Side-chain substitutions at the interface of a minibinder and a DUF192 protein

The starting design is a 65-residue minibinder that rests its first and third helices against a DUF192 domain-containing protein from Burkholderiaceae. All structures and outcomes described here come from computational prediction, and none has been measured in a laboratory.

Target sequence: MKSSFLTIDGHACGIRVSTAASMRDRMRGLLGHKRLATDEALLLVPCRSVHTFGMGFPIDVLFIDRQWHVVAIHRCVPQARMLFCLGAKRTLEMSAGMADVLSIKTGSCIGLEVYA

Starting binder sequence: DVEEEIQEAFTELFGKAIKQKTKKGREKYLEKMKAVVREKAKEDLKKMAEILEVLANFWRPLVGQ

Predicted complex (target, then binder):
């Protein structure tokens, strides 16, 4: 998986994003009960759905459209949920609470930057 | 709105499906999920088709194990 740094409306926020673009990586996702640190996120591309069955920790889920704008936010999603968003082309998973810490809102523009 | 109602129904029904002891029992819940989509999205055939695709993607790991 590629690793990048998250930007929100062009501002760096210190979150490392792993991008799961292959079918294997997207299916693997967070399976295996690995936790996300507060400075880690997982971006799935293409992706417009998520489930948390078999997960032992809550997460924040952002659905992101083709233009990189947040179109739906689900906070502190517990295990045993199914979520989807037909307007999404990408899904970003973060440690629970981080969407609020980073002040992410519907309409926020998500970006990825590579280490300089 | 309609997506949220279907999403909640999927959460409930899928949770019951994975607890079933038989493949036939699990498939009974799949048919219930499809029925929810058909009822809730009946006025928008494109949306109905897209949500049924989402359901198939959720279901494939359950039956293909």
């Amino acid at each position: 998986m590629k690793s990048s740094f998250l930007t929100i409306d062009g501002h760096a926020c210190g979150i490392r994003v792993s991008t799961a673009a292959s079918m294997r990586d997207r299916m693997r996702g967070l399976l295996g009960h690995k936790r996300l640190a507060t400075d880690e996120a997982l971006l799935l591309v293409p992706c417009r759905s998520v489930h948390t069955f078999g997960m032992g920790f809550p997460i924040d889920v952002l659905f992101i459209d083709r233009q990189w704008h947040v179109v739906a936010i689900h906070r502190c999603v517990p295990q045993a949920r199914m979520l989807f968003c037909l307007g999404a082309k990408r899904t970003l998973e973060m440690s629970a609470g981080m969407a609020d810490v980073l002040s992410i809102k519907t309409g926020s523009c998500i970006g990825l930057e590579v280490y300089a | 709105d309609v997506e949220e109602e279907i999403q909640e129904a999927f959460t409930e029904l899928f949770g019951k499906a994975i607890k079933q002891k038989t493949k036939k029992g699990r498939e009974k819940y799949l048919e219930k999920m499809k029925a929810v989509v058909r009822e809730k999205a009946k006025e928008d055939l494109k949306k109905m088709a897209e949500i049924l695709e989402v359901l198939a993607n959720f279901w494939r790991p359950l039956v293909g194990q």

Helix 1 follows the target segment from Arg81 to Leu86, hydrogen bonding to its backbone through Glu3, Gln7 and Thr11. The binder's Ile6, Phe10, Phe14 and Ile18 cover a hydrophobic surface formed by target Phe84, Met82 and Phe53. From helix 3, Ile51 and Val54 also meet target Phe84, Phe58 lies against target Ser49, Val50, His51 and Met82, and Glu50 and Glu53 form salt bridges with target Arg48. Each candidate is made from the best design so far, and residues belong to the binder unless assigned to the target.

1. Per the model, Ile18→Met with Glu50→Trp probably lowers affinity. Met18 still touches target Phe53 and Trp50 still touches target Leu86, but the salt bridges from positions 50 and 53 to target Arg48 both disappear. Lost charge pairing is a plausible cause, and the starting design is retained.

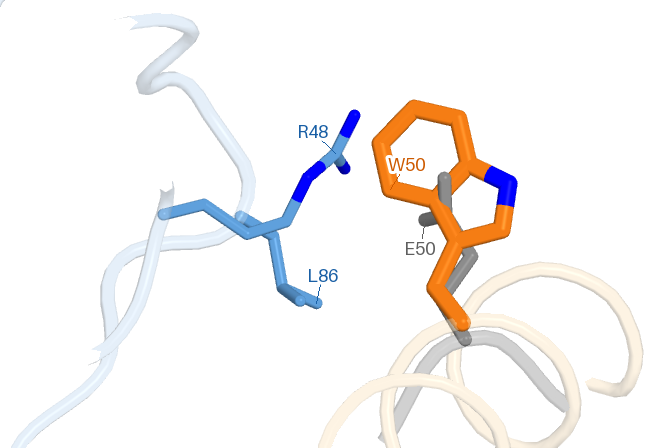
Glu50→Trp beside target Arg48 and Leu86, with the old side chain gray, the new one orange and target residues blue. The close-ups each come from a single predicted structure, whose polar contacts are dashed; some don't hold up in repeat predictions, and the text doesn't count them.

2. The candidate carrying Glu3→Phe, Phe14→His and Ile18→Thr is predicted to bind far less avidly than the starting design. It cannot be placed reliably on the target, so only the old contacts offer clues. Phenylalanine lacks the polar group of Glu3, which bonded to the backbone of target Leu86, while histidine and threonine probably make poorer hydrophobic partners for target Phe53.

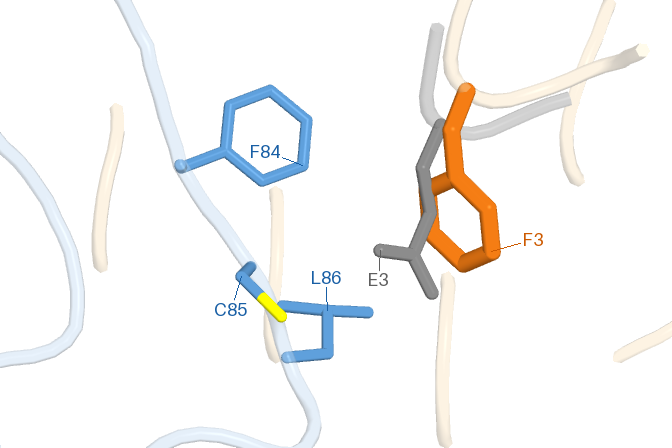
Glu3→Phe, laid onto the earlier design's pose, with target Phe84, Cys85 and Leu86.

3. The main point about Gln7→Phe with Gly15→Met is that the pair is predicted to weaken the interaction greatly. No dependable binding arrangement emerges. Gln7 had bonded to the backbone of target Phe84, and Gly15 had only grazed target Phe53, so a lost hydrogen bond or added bulk could be responsible.

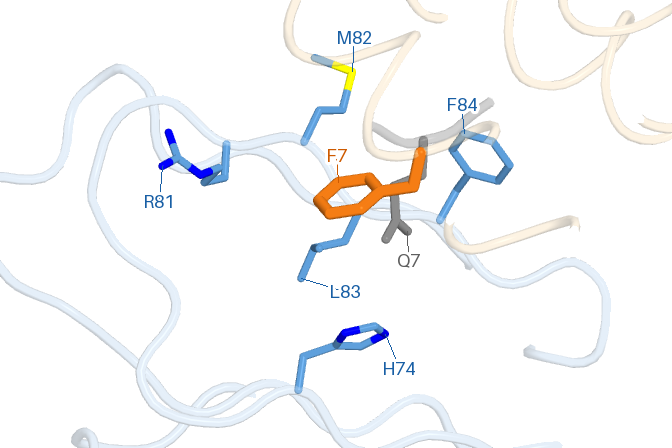
Gln7→Phe with target Arg81, Met82, Leu83 and Phe84.

4. When Gln7→Ser and Phe58→Gln are introduced, predicted binding improves. Ser7 stays against target Phe84, but the hydrogen bond moves from that residue's backbone to the backbone of target Met82. Gln58 gives up target Val50 and His51, keeps target Met82 and gains a hydrogen bond to target Ser49. Either new polar contact might account for the gain, and both substitutions are carried forward.

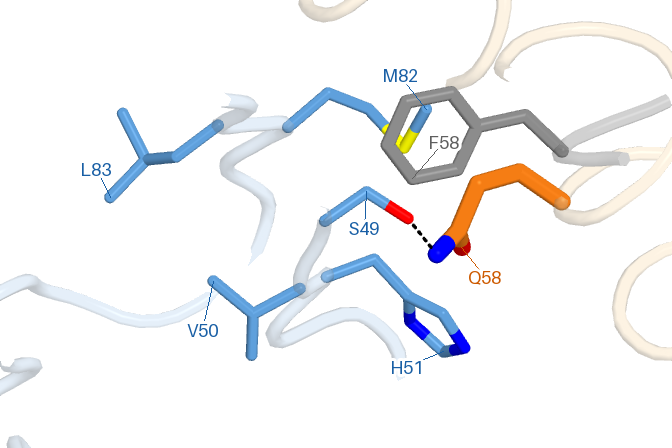
Phe58→Gln with target Ser49, Val50, His51 and Met82.

5. Lys47→Arg with Pro61→Gln counts as a predicted gain in binding. Arg47 only brushes target Leu86, on which the lysine rested, and Gln61 meets target Met27 as the proline did. These contacts do not explain the improvement, although glutamine generally suits a helix better than proline. Both substitutions join the best design so far.

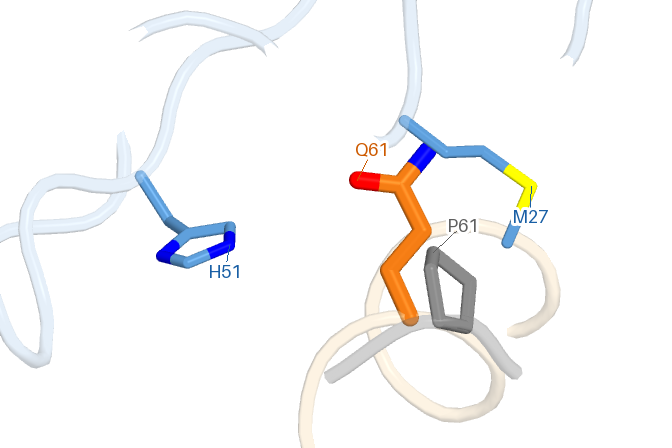
Pro61→Gln with target Met27 and His51.

6. In silico, Ile6→Phe with Ser7→Thr should lower affinity sharply. Both original residues lay against target Phe84, with Ser7 also bonded to the backbone of target Met82, whereas the candidate has no well-defined placement. Threonine keeps a hydroxyl, so crowding by its extra methyl group or by the new ring is a reasonable guess.

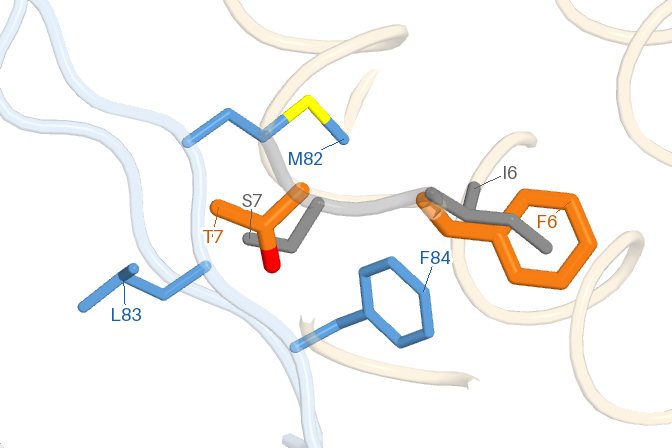
Ser7→Thr and Ile6→Phe with target Met82, Leu83 and Phe84.

7. According to the model, Ile51→Met with Leu62→Phe probably causes a large fall in affinity. Position 51 still contacts target Phe84 and Leu86, and position 62 still contacts target His51 and Phe53. The unchanged partners leave the loss unexplained, though side-chain shape may matter at either site.

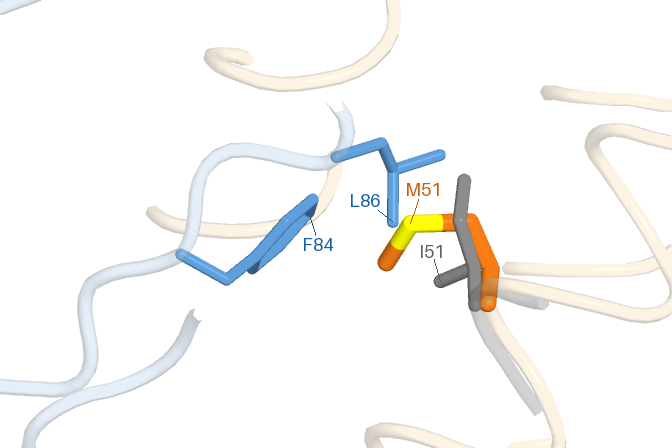
Ile51→Met with target Phe84 and Leu86.

8. The candidate combining Asn57→Phe, Gln58→Phe and Val63→Phe is predicted to bind more avidly than the best design so far. Phe57 reaches target Met27, where asparagine had no lasting contact, and the restored Phe58 trades the hydrogen bond to target Ser49 for renewed packing against target Val50 and His51. Arg60 now meets target Met27 and Gln61 meets target His51, while position 63 remains without a steady partner. Broader nonpolar coverage probably helps, and all three substitutions are kept. The return of Phe58 also hints that Ser7 was the useful change in candidate 4.

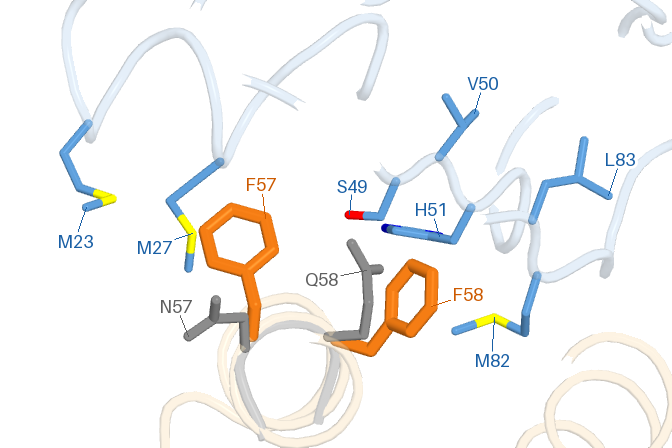
Gln58→Phe and Asn57→Phe with target Met27, Ser49, Val50, His51 and Met82.

9. The expected effect of Ser7→Arg with Phe58→Leu is a weaker interaction. Arg7 bonds to the backbone of target Phe84 in place of target Met82, and Glu3 loses its bond to target Leu86, although Gln61 gains one to the backbone of target Arg26. Leu58 keeps the ring's partners. The cost may lie in the altered bonding of helix 1 or in leucine's smaller surface.

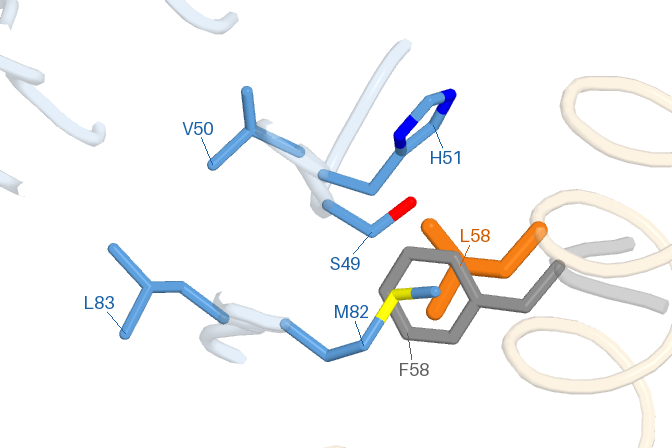
Phe58→Leu with target Ser49, Val50, His51 and Met82.

10. When Phe10→Leu and Gln61→Arg are introduced, modelled binding is much weakened. Phe10 lay against target Met82 and Phe84, but leucine scarcely reaches the former and loses the latter. Arg61 preserves the glutamine's packing and its bond to the backbone of target Met27, and adds a hydrogen bond to target His51. The lost ring is therefore the likelier cause.

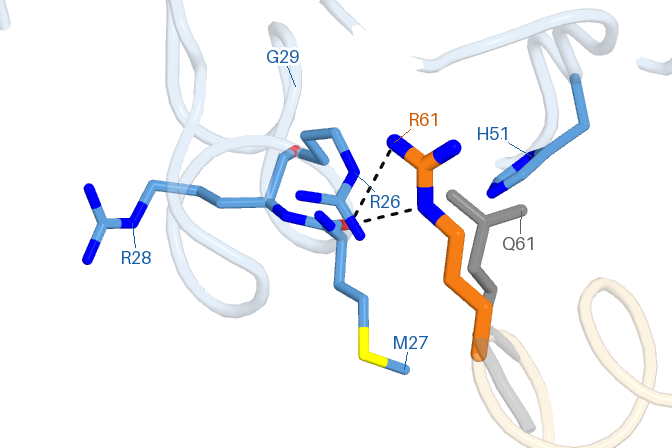
Gln61→Arg with target Arg26, Met27 and His51.

11. Phe58→Leu with Gln61→Leu amounts to a predicted loss in binding. Here Leu58 loses target Val50 and His51, and Leu61 keeps its packing without the bond to the backbone of target Met27. Phe57 and Arg60 also part from that methionine, suggesting that this end of helix 3 sits more loosely.

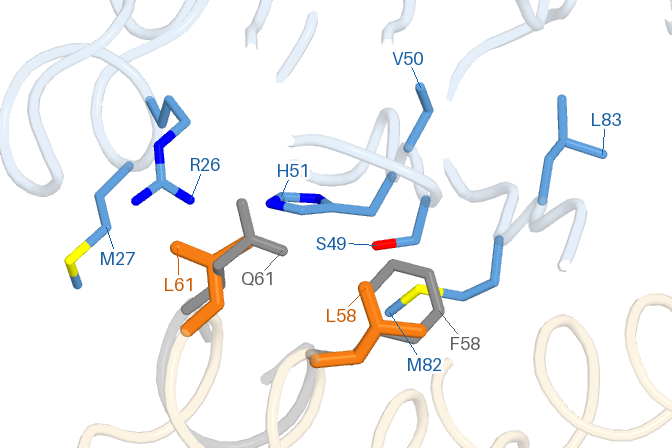
Phe58→Leu and Gln61→Leu with target Met27, Ser49, Val50, His51 and Met82.

12. By computation, Ser7→Asp, Thr11→Ser and Leu62→Ile together should lower affinity substantially. Ser11 preserves the threonine's contacts, and Ile62 keeps target His51 and Phe53 while adding target Met82. Asp7 touches target Leu83 and Phe84 but loses the bond to the backbone of target Met82. A carboxylate beside nonpolar residues may be costly, though the other substitutions cannot be excluded.

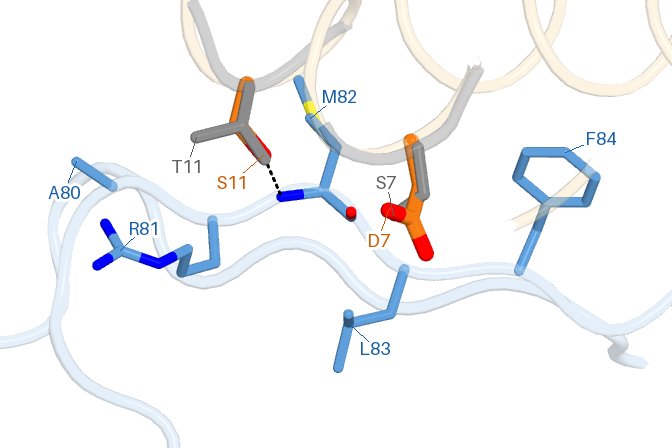
Thr11→Ser and Ser7→Asp with target Arg81, Met82, Leu83 and Phe84.

13. Per the model, Glu3→Val with Ile6→Leu probably leaves affinity about the same. Both positions keep their packing partners, but the bond to the backbone of target Leu86 is gone. Ser7 also loses its contacts with target Met82 and Phe84, and Glu50 leaves target Leu86. These contacts appear dispensable here, perhaps offset by nonpolar packing, but the candidate is not adopted.

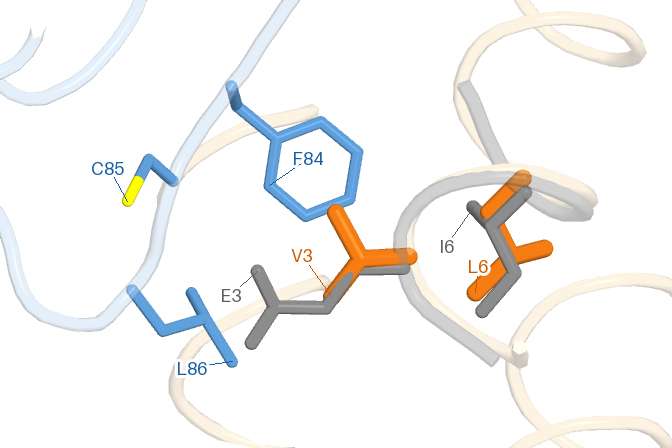
Glu3→Val and Ile6→Leu with target Phe84, Cys85 and Leu86.

14. The candidate with Ile6→Val and Leu62→Pro is expected to bind far less avidly than the best design so far. Val6 still meets target Phe84, whereas Pro62 no longer holds target His51 and Phe53. Proline also lacks the backbone amide hydrogen used in helical bonding, so it may distort the end of helix 3.

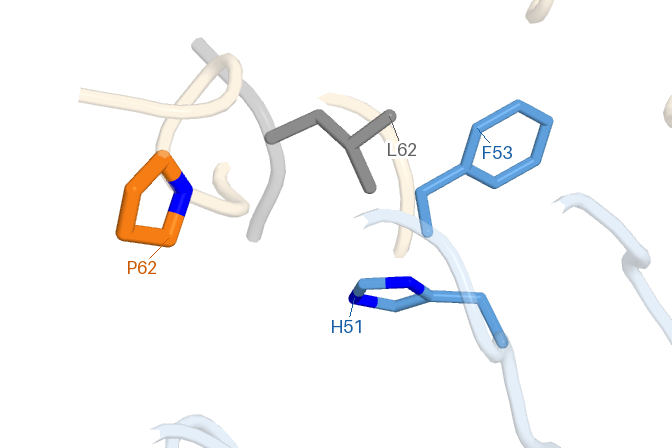
Leu62→Pro with target His51 and Phe53.

15. The chief consequence of Ile51→Tyr with Gln61→Val is a much weaker predicted interaction. Tyr51 remains on target Phe84 and Leu86, while Val61 touches target Met27 but loses both the bond to its backbone and the contact with target His51. New contacts elsewhere, with target Cys85, Ser49 and Met82, do not compensate. They may reflect a shift to accommodate the bulky tyrosine.

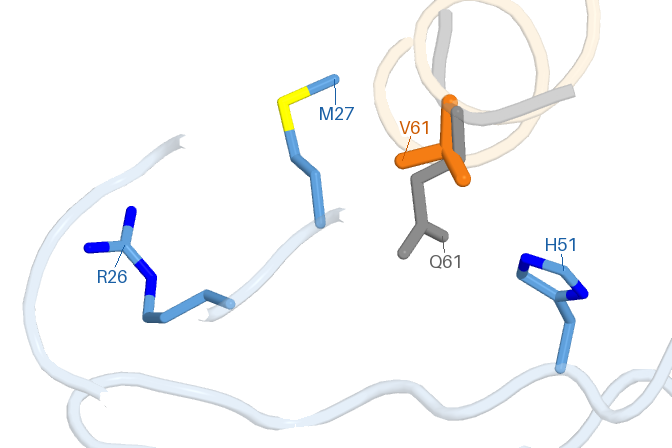
Gln61→Val with target Arg26, Met27 and His51.

16. When Phe10→Asp and Phe58→Met are introduced, computed binding is severely weakened, and the binder's position becomes uncertain. Both rings had rested on target Met82. Methionine keeps position 58 nonpolar, whereas aspartate would bring a charge to target Met82 and Phe84, making it the more probable source of harm.

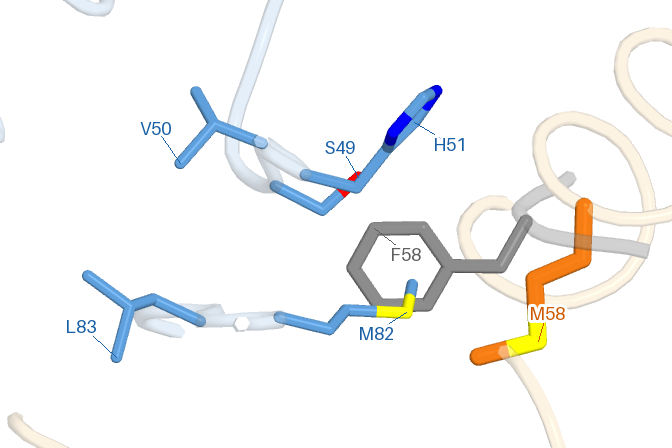
Phe58→Met with target Ser49, Val50, His51 and Met82.

17. In silico, Phe14→Leu, Phe58→Met and Gln61→Arg should not appreciably alter affinity. Leu14 still covers target Phe53 and Met82, Met58 keeps the ring's partners, and Arg61 retains the bond to the backbone of target Met27. The candidate is not adopted, but its tolerance of Arg61 and Met58 supports attributing the losses in candidates 10 and 16 to the removal of Phe10.

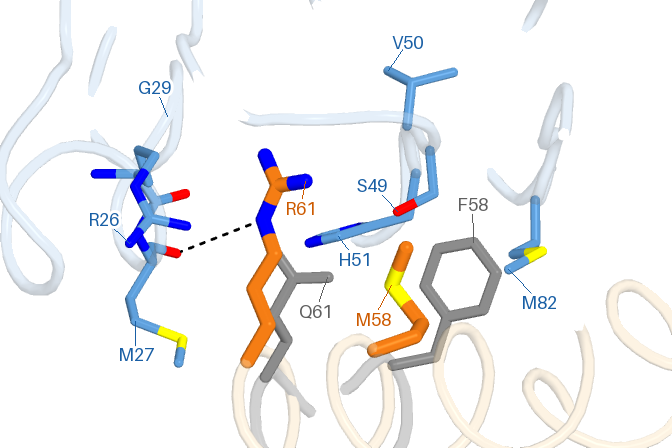
Gln61→Arg and Phe58→Met with target Met27, Ser49, Val50, His51 and Met82.

18. According to the model, Ser7→Tyr, Gly15→Leu and Leu62→Thr probably reduce affinity greatly. Tyr7 bonds to the backbone of target Phe84 in place of target Met82, and Leu15 settles on target Phe53, but Thr62 leaves that ring and only skims target Met27 and His51. Despite new contacts with target Arg26 and His51, Glu3 loses its hydrogen bond, Phe14 leaves target Met82 and Glu50 loses its salt bridge. Such scattered changes suggest that the helices have shifted.

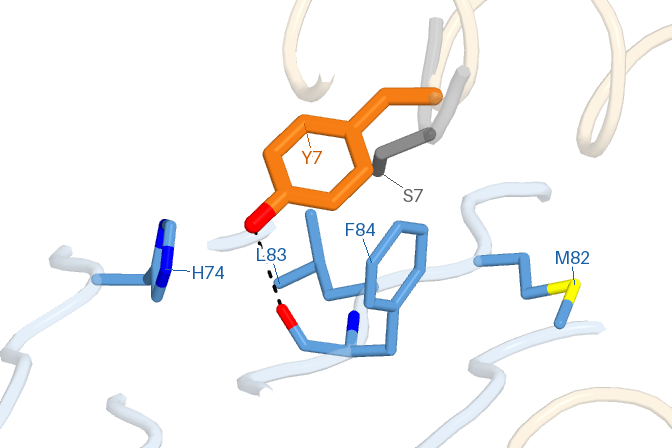
Ser7→Tyr with target His74, Met82, Leu83 and Phe84.

The best design overall is candidate 8, which is predicted to bind far better than the starting design and has a confidently modelled interface. It carries Gln7→Ser, Lys47→Arg, Asn57→Phe, Pro61→Gln and Val63→Phe.

Final binder sequence: DVEEEISEAFTELFGKAIKQKTKKGREKYLEKMKAVVREKAKEDLKRMAEILEVLAFFWRQLFGQ

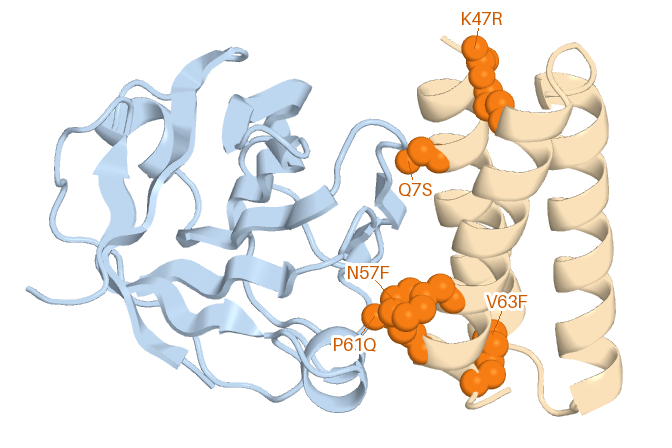
The final complex, with the target pale blue, the binder pale orange and side chains that differ from the start shown as orange spheres.

Because no substitution is tested alone, preferences at individual positions remain inferences. On helix 1, the predictions favor phenylalanine at position 10 against target Met82 and Phe84, with nonpolar residues at 6, 14 and 18; leucine appears acceptable at 6 and 14. They also favor Ser7 and Thr11, whose small hydroxyl-bearing side chains suit bonding to the backbone of target Met82. Position 3 seems able to trade its hydrogen bond for valine's packing.

On helix 3, the predictions favor Glu50 opposite target Arg48, Ile51 on target Phe84 and Leu86, and Leu62 on target His51 and Phe53. Position 58 is best served by phenylalanine or perhaps methionine, and target Met27 by Phe57 together with a long hydrogen-bond donor, glutamine or arginine, at 61. The changes they disfavor are shrinking or charging position 10, enlarging Ser7, placing leucine at 58 or an aliphatic residue at 61, and replacing Ile51 or Leu62, even with other hydrophobic residues.